Tuning a nanobody against an Acinetobacter helix-turn-helix protein

The starting design is a nanobody that sits against a largely helical surface of a helix-turn-helix domain protein from Acinetobacter, using all three CDR loops and part of its framework.

Target: MSSSNTEQLKAYLSKMTIEERKAFAKACLTTLGNLQQIIYVNKKCGAALAIRIDKESEGKVPCDELCPDVDFDYVRSQALTA

Starting nanobody: EVQLVESGGGVVQPGRSLRLSCAASGFTISDYYMHWVRQAPGKGLEWIGNINPVGRAGYNPSLKSLVTISRDDSTNTLYLQMNSLRAEDTAIYYCARAVRYVALLSAGDFDSWGKGTLVTVSS

Modelled complex:
Amino acid sequence: MSSSNTEQLKAYLSKMTIEERKAFAKACLTTLGNLQQIIYVNKKCGAALAIRIDKESEGKVPCDELCPDVDFDYVRSQALTA
Amino acid sequence: EVQLVESGGGVVQPGRSLRLSCAASGFTISDYYMHWVRQAPGKGLEWIGNINPVGRAGYNPSLKSLVTISRDDSTNTLYLQMNSLRAEDTAIYYCARAVRYVALLSAGDFDSWGKGTLVTVSS
């Protein structure tokens, strides 16, 4: 099974102008070129970037899909067990 | 107005299964990370799991084999299926909508909560 899924990121960006895409990438602390490599060249999306993309897209591009190697479920389970 | 209403709680015998519902209104549940959280008597909150906007559920590793989260977008309803219930599953069960949910959950990460539904697992 594919370990990552970039289709949500691709669809999210496709609704934007080039300038909006550049602004989105900047908000995620990356570049549009890097996002394009993740979508089209299968470049690995790191955990920090995946989290920023999820946040800036308001969950429309879930980090669990972009970066499945990270155990986000474990992290979430620890955040509330105090 | 955003509302979350949990139902399906009650007294059940150990070993039984129970399905909880969370009826949502005022927003579309598939636009948000939706979560189930519980609080046992005298304990803190425990994250059960979530379902993301694309329909993938994630679970607390300690509960993963016992619970299933699903949602029905046509009725705007979130579900929690619990199997093989034990006394330690006695708790108030809440559904919650996240505003910010990517990193660690912290105070204020949930912007809407239901009032909860009590599940008591008792002989």
């Amino acid at each position: 099974m594919s370990s990552s899924n970039t289709e949500q990121l691709k669809a999210y960006l496709s609704k934007m102008t080039i300038e909006e895409r550049k602004a989105f990438a900047k908000a995620c602390l990356t570049t549009l070129g890097n996002l394009q490599q993740i979508i089209y060249v299968n470049k690995k999306c790191g955990a920090a970037l995946a989290i920023r993309i999820d946040k800036e897209s308001e969950g429309k591009v879930p980090c669990d899909e972009l970066c499945p190697d990270v155990d986000f479920d474990y992290v979430r389970s620890q955040a509330l067990t105090a | 107005e955003v509302q979350l209403v949990e139902s399906g709680g009650g007294v059940v015998q150990p070993g039984r299964s129970l399905r909880l519902s969370c009826a949502a209104s005022g927003f579309t549940i598939s636009d948000y990370y939706m979560h189930w959280v519980r609080q046992a008597p005298g304990k803190g909150l425990e994250w059960i799991g979530n379902i993301n906007p694309v329909g993938r559920a994630g679970y607390n590793p300690s509960l993963k084999s016992l619970v299933t989260i699903s949602r029905d977008d046509s009725t705007n309803t979130l579900y929690l299926q619990m199997n093989s219930l034990r006394a330690e599953d006695t708790a108030i069960y809440y559904c919650a909508r996240a505003v910010r949910y990517v990193a660690l959950l912290s105070a204020g990460d949930f912007d809407s909560w239901g009032k909860g539904t009590l599940v008591t697992v008792s002989s």

Numbering runs sequentially along each chain and follows no antibody scheme. In CDR1, Asp31 forms a salt bridge with target Lys60, and Tyr33 hydrogen-bonds to target Asp54 and Asp64. In CDR2, Asn52 and Val54 rest on target Pro62, while Arg56 pairs with target Asp64. Framework Val37 and Trp47 join CDR3 Leu105 and Phe110 around target Leu80.

All structures and outcomes here are computed predictions, unconfirmed by experiment. Each variant is built on and compared with the template, meaning the best design so far.

Q: What does D109N in CDR3 do?

A: It ranks level with the template. Neither side chain makes lasting contact with the target, so this charge appears to matter little.

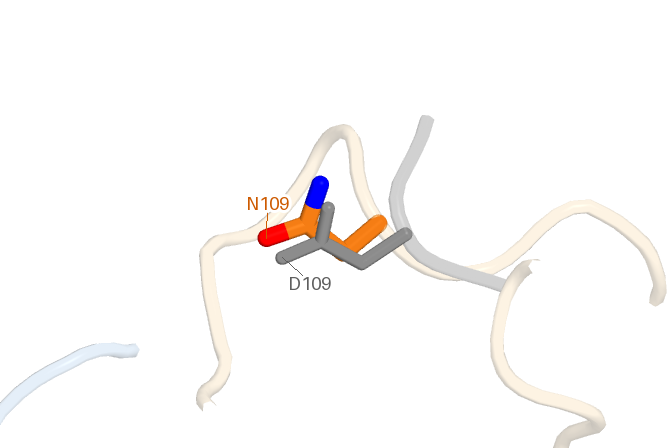
D109N, with the old side chain gray and the new one orange; target residues, blue in close-ups, are too distant to appear. Dashes in these pictures mark polar contacts in a single prediction; only those that persist from model to model count as bonds in the text.

Q: What about enlarging a CDR3 side chain with A103Y?

A: The rank holds steady. Ala103 only grazes target Ile51, whereas tyrosine packs against it. Binder Val54 loses target Pro62, which may offset the gain.

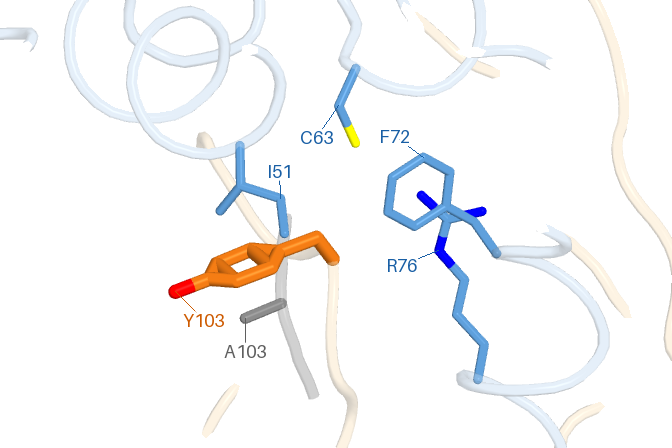
A103Y beside target Ile51, Cys63, Phe72 and Arg76.

Q: And proline at the same position, A103P?

A: It scores about the same. Proline lies against target Asp54 and Lys55 and makes a backbone hydrogen bond to target Arg76. Added contacts alone do not guarantee a better design.

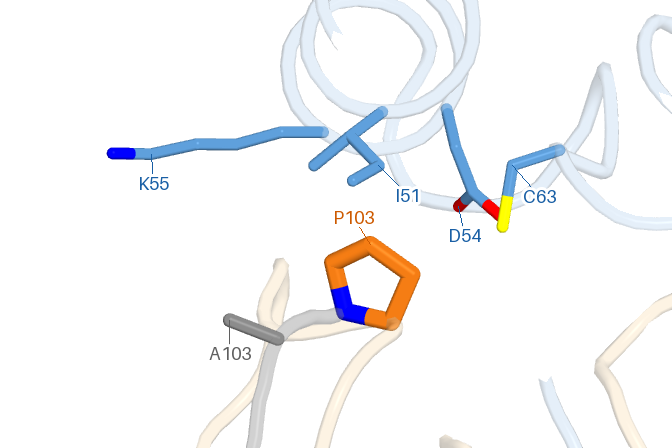
A103P near target Ile51, Asp54 and Lys55, with the old binder laid onto the new pose.

Q: How does a positive charge in CDR3, Y101K, fare?

A: The rank is essentially unchanged, and the starting design remains the template. Tyrosine brushes target Glu58, and lysine merely brushes that residue and target Lys55.

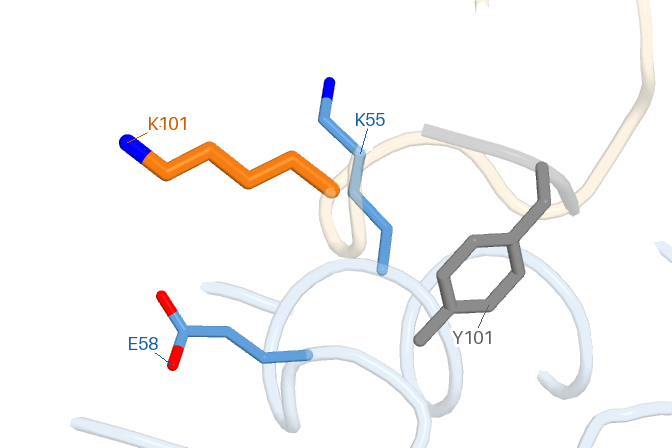
Y101K near target Lys55 and Glu58, with the old binder laid onto the new pose.

Q: What happens with Y101R and V102A together?

A: The variant ranks far higher and becomes the template. Unlike tyrosine or lysine, Arg101 packs against target Lys55 and forms a salt bridge with target Glu56. Binder position 102 has no stable contact before or after. Arginine's reach and broad charged tip offer a plausible explanation, but neither mutation is tested alone.

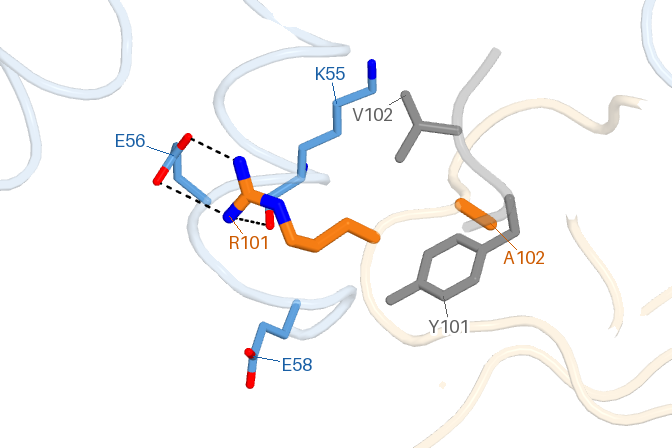
Y101R and V102A with target Lys55, Glu56 and Glu58, the old binder laid onto the new pose.

Q: How does this template respond to A103M?

A: The variant ranks lower. Ala103 by now rests on target Asp54 and hydrogen-bonds through its backbone to target Arg76. Methionine keeps both and adds target Ile51, Cys63 and Phe72, but binder Arg101 loses its salt bridge, perhaps because the loop shifts to make room.

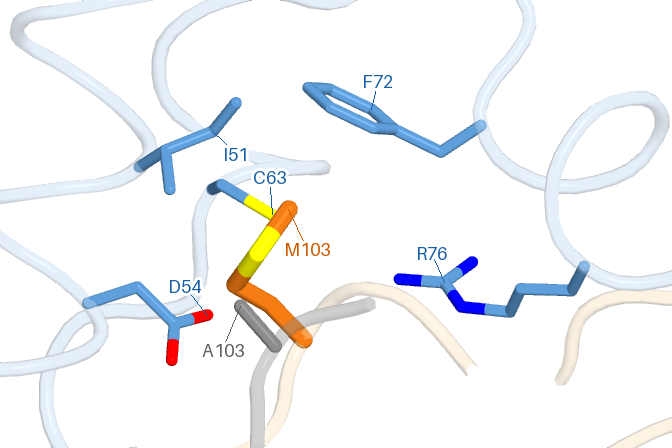
A103M among target Ile51, Asp54, Cys63, Phe72 and Arg76.

Q: What follows from F110L, near the end of CDR3?

A: It scores above the template and is carried forward. Leucine has only a glancing contact with target Leu80, where phenylalanine packed. Binder Trp47 also loses that residue, while binder Leu105 gains target Ala79. The smaller side chain may let CDR3 settle more comfortably against the helix.

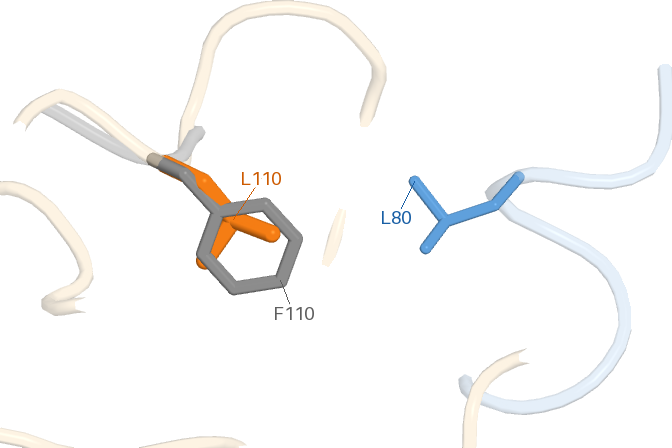
F110L beside target Leu80.

Q: What if CDR3 takes two charges, A103R and L104E?

A: The variant ranks far lower, and its placement on the target is uncertain. In the template, Leu104 lies against target Ile51, Phe72 and Val75. Glutamate probably suits this nonpolar patch poorly, and arginine may crowd the alanine's site, but their effects cannot be separated.

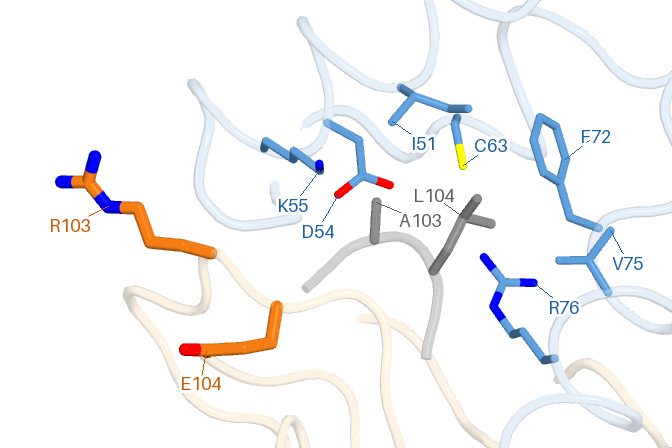
A103R and L104E laid onto the earlier pose, near target Ile51, Asp54, Phe72, Val75 and Arg76.

Q: Moving to CDR2, what does N50E do?

A: It scores far below the template. Asn50 hardly reaches target Arg76. Glutamate forms a salt bridge with it but also comes close to target Asp64 and Asp73, whose repulsion likely outweighs the attraction. Binder Tyr33 and Leu104 lose some packing too.

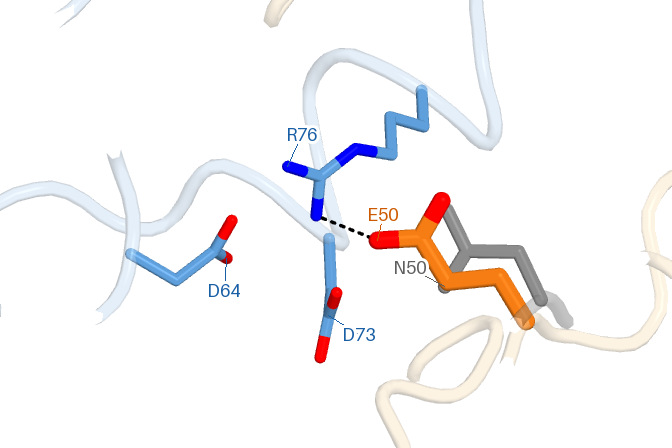
N50E with target Asp64, Asp73 and Arg76.

Q: And its neutral counterpart, N50Q?

A: It ranks about even and is not kept. Glutamine packs against target Arg76, while binder Val54 loses target Gln8. Since glutamine matches glutamate in length, the comparison points to charge as glutamate's problem.

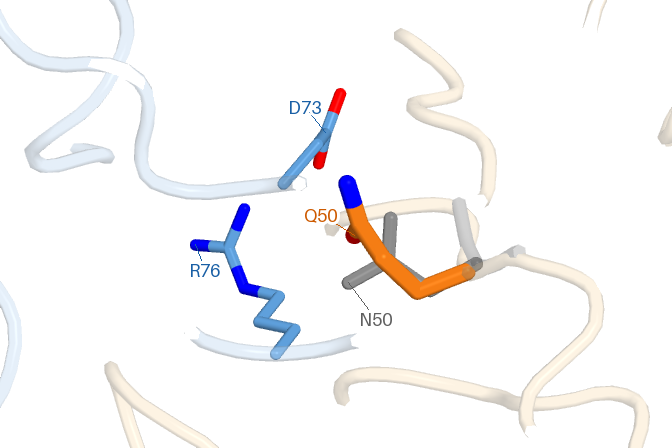
N50Q with target Asp73 and Arg76.

Q: What comes of R56Y, also in CDR2?

A: It ranks higher and becomes the template. Arg56, paired at this stage with target Glu65, gives way to a tyrosine that lies against that glutamate and hydrogen-bonds to target Gln8. A ring with a polar tip seems worth more here than the salt bridge.

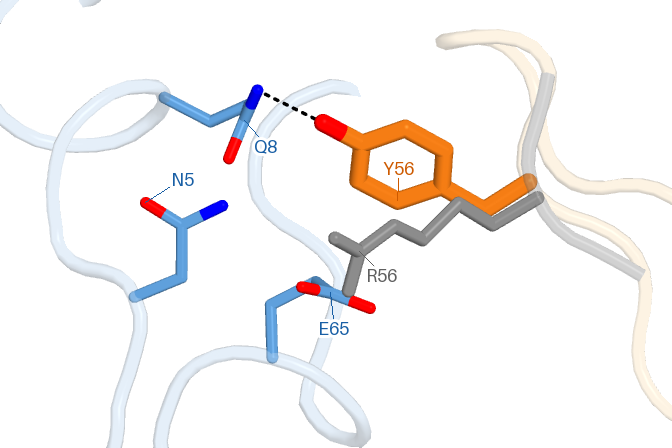
R56Y near target Asn5, Gln8 and Glu65.

Q: How does A103M fare on the updated template?

A: This time it ranks far lower. Methionine only skims target Ile51, giving up alanine's packing on target Asp54 and its backbone bond to target Arg76. Tyrosine was tolerated in the starting design, so the cost of bulk here seems to depend on how the loop is seated.

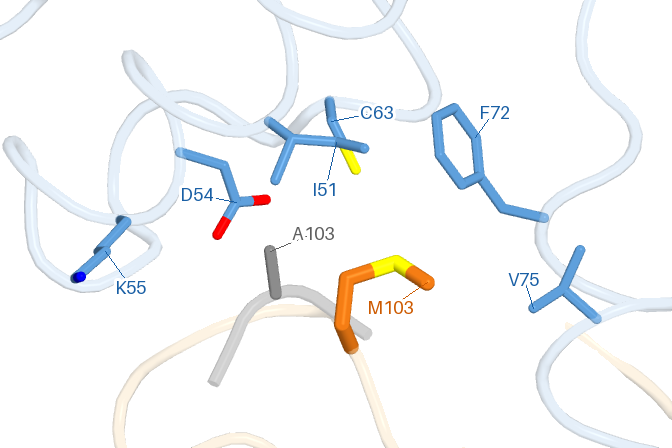
A103M near target Ile51, Asp54, Lys55 and Phe72.

Q: What does the similarly sized swap V54T do in CDR2?

A: It scores above the template and replaces it. Threonine retains valine's packing on target Gln8 and Lys60, drops target Pro62, and hydrogen-bonds to the target backbone at Lys60. Nearby, binder Asn52 gains a bond to the backbone of target Gly59, and binder Pro53 and Tyr56 gain packing. The hydroxyl plausibly fastens the two loops together.

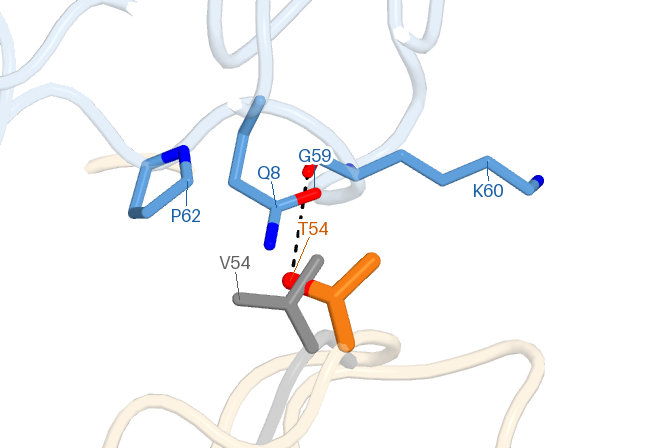
V54T with target Gln8, Gly59, Lys60 and Pro62.

Q: What if CDR2 acquires a side chain through G58N?

A: The variant ranks lower. Glycine grazes target Asp73, and asparagine adds only faint contact with target Asp64 and Arg76. Binder Thr54 and Tyr59 lose their hydrogen bonds, suggesting that glycine's size or flexibility helps position CDR2.

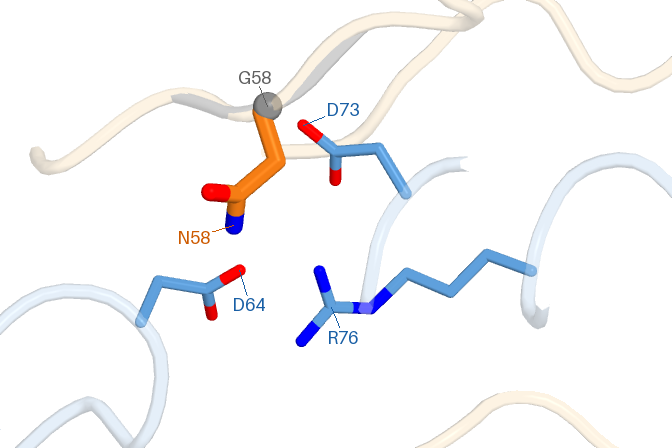
G58N near target Asp64, Asp73 and Arg76.

Q: How do Y33W in CDR1 and L105I in CDR3 fare together?

A: They score far below the template, with no reliable placement predicted. Tryptophan lacks the hydroxyl available to Tyr33 for bonding to target Asp54. Isoleucine branches closer to the backbone than Leu105, which fits against target Arg76, Ala79 and Leu80. Either mutation, or both, could be responsible.

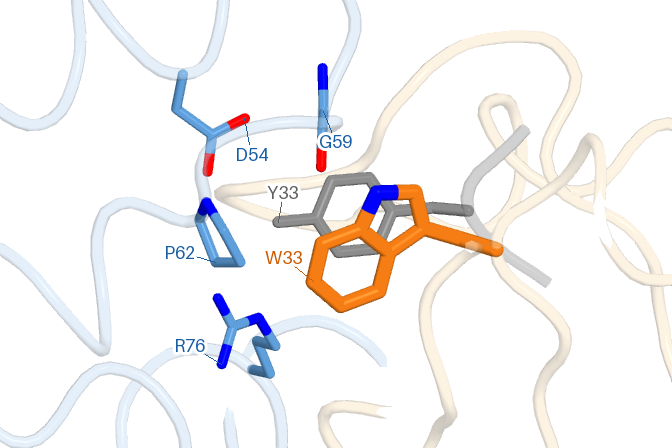
Y33W with target Asp54, Gly59, Pro62 and Arg76.

Q: What is the effect of Y59N in CDR2?

A: It ranks lower. The backbone hydrogen bond to target Asp73 survives, so this position's own contacts do not explain the drop. The effect may be indirect, since binder Pro53 loses its packing and Thr54 its hydrogen bond at target Lys60.

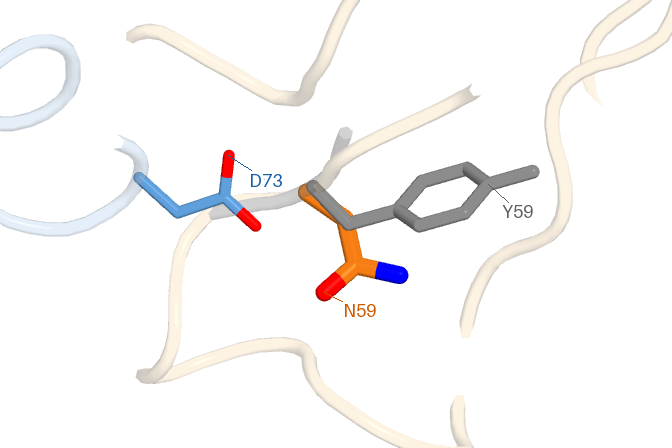
Y59N beside target Asp73.

Q: What does L104P do in CDR3?

A: It ranks far lower. Proline trades leucine's packing on target Phe72 for a backbone bond to target Arg76. Binder Arg101 loses its salt bridge and binder Thr54 its hydrogen bond, so the constrained backbone may disturb the wider interface.

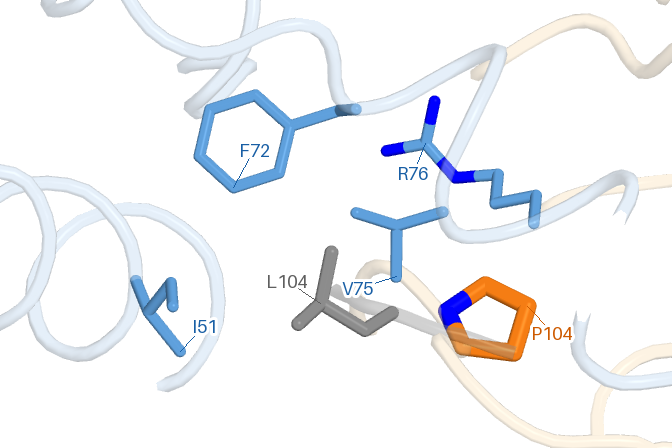
L104P near target Ile51, Phe72, Val75 and Arg76.

The best design carries Y101R, V102A, F110L, R56Y and V54T. It ranks far higher than the start, and its interface is predicted with confidence.

Final nanobody: EVQLVESGGGVVQPGRSLRLSCAASGFTISDYYMHWVRQAPGKGLEWIGNINPTGYAGYNPSLKSLVTISRDDSTNTLYLQMNSLRAEDTAIYYCARAVRRAALLSAGDLDSWGKGTLVTVSS

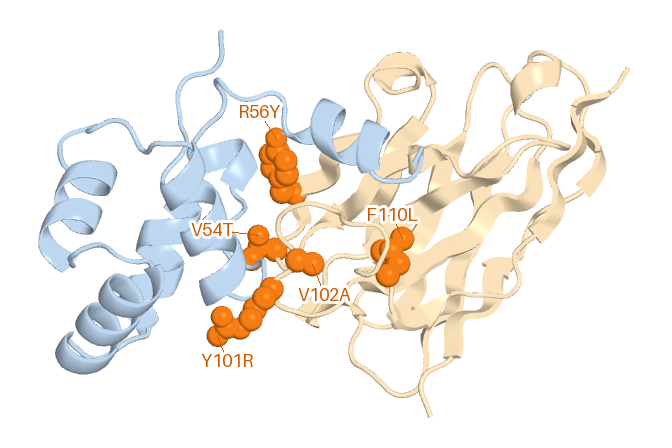
The final complex, with the target pale blue, the binder pale orange and the side chains that differ from the start as orange spheres.

Against this target, the predictions favor a CDR3 that combines charge with nonpolar packing. Binder Arg100 and Arg101 pair with target Glu58 and Glu56, while a small Ala103 offers its backbone to target Arg76. Binder Leu104 covers target Phe72, and Leu105 joins framework Val37 and Leu45 around target Leu80. Framework Trp47 lies along the adjoining helix.

In the other loops, they favor side chains that combine packing with polar groups: Tyr33 at target Asp54, Asn52 and Thr54 at the backbone of target Gly59 and Lys60, and Tyr56 across target Pro62, Asp64 and Glu65. The binder also does best keeping Gly58 and Tyr59, with leucine in place of phenylalanine at 110.

The predictions disfavor a negative charge at binder position 50, methionine at 103, proline at 104, and the pairs A103R with L104E and Y33W with L105I. New contacts tend to help when the salt bridges and backbone hydrogen bonds elsewhere in the interface stay intact.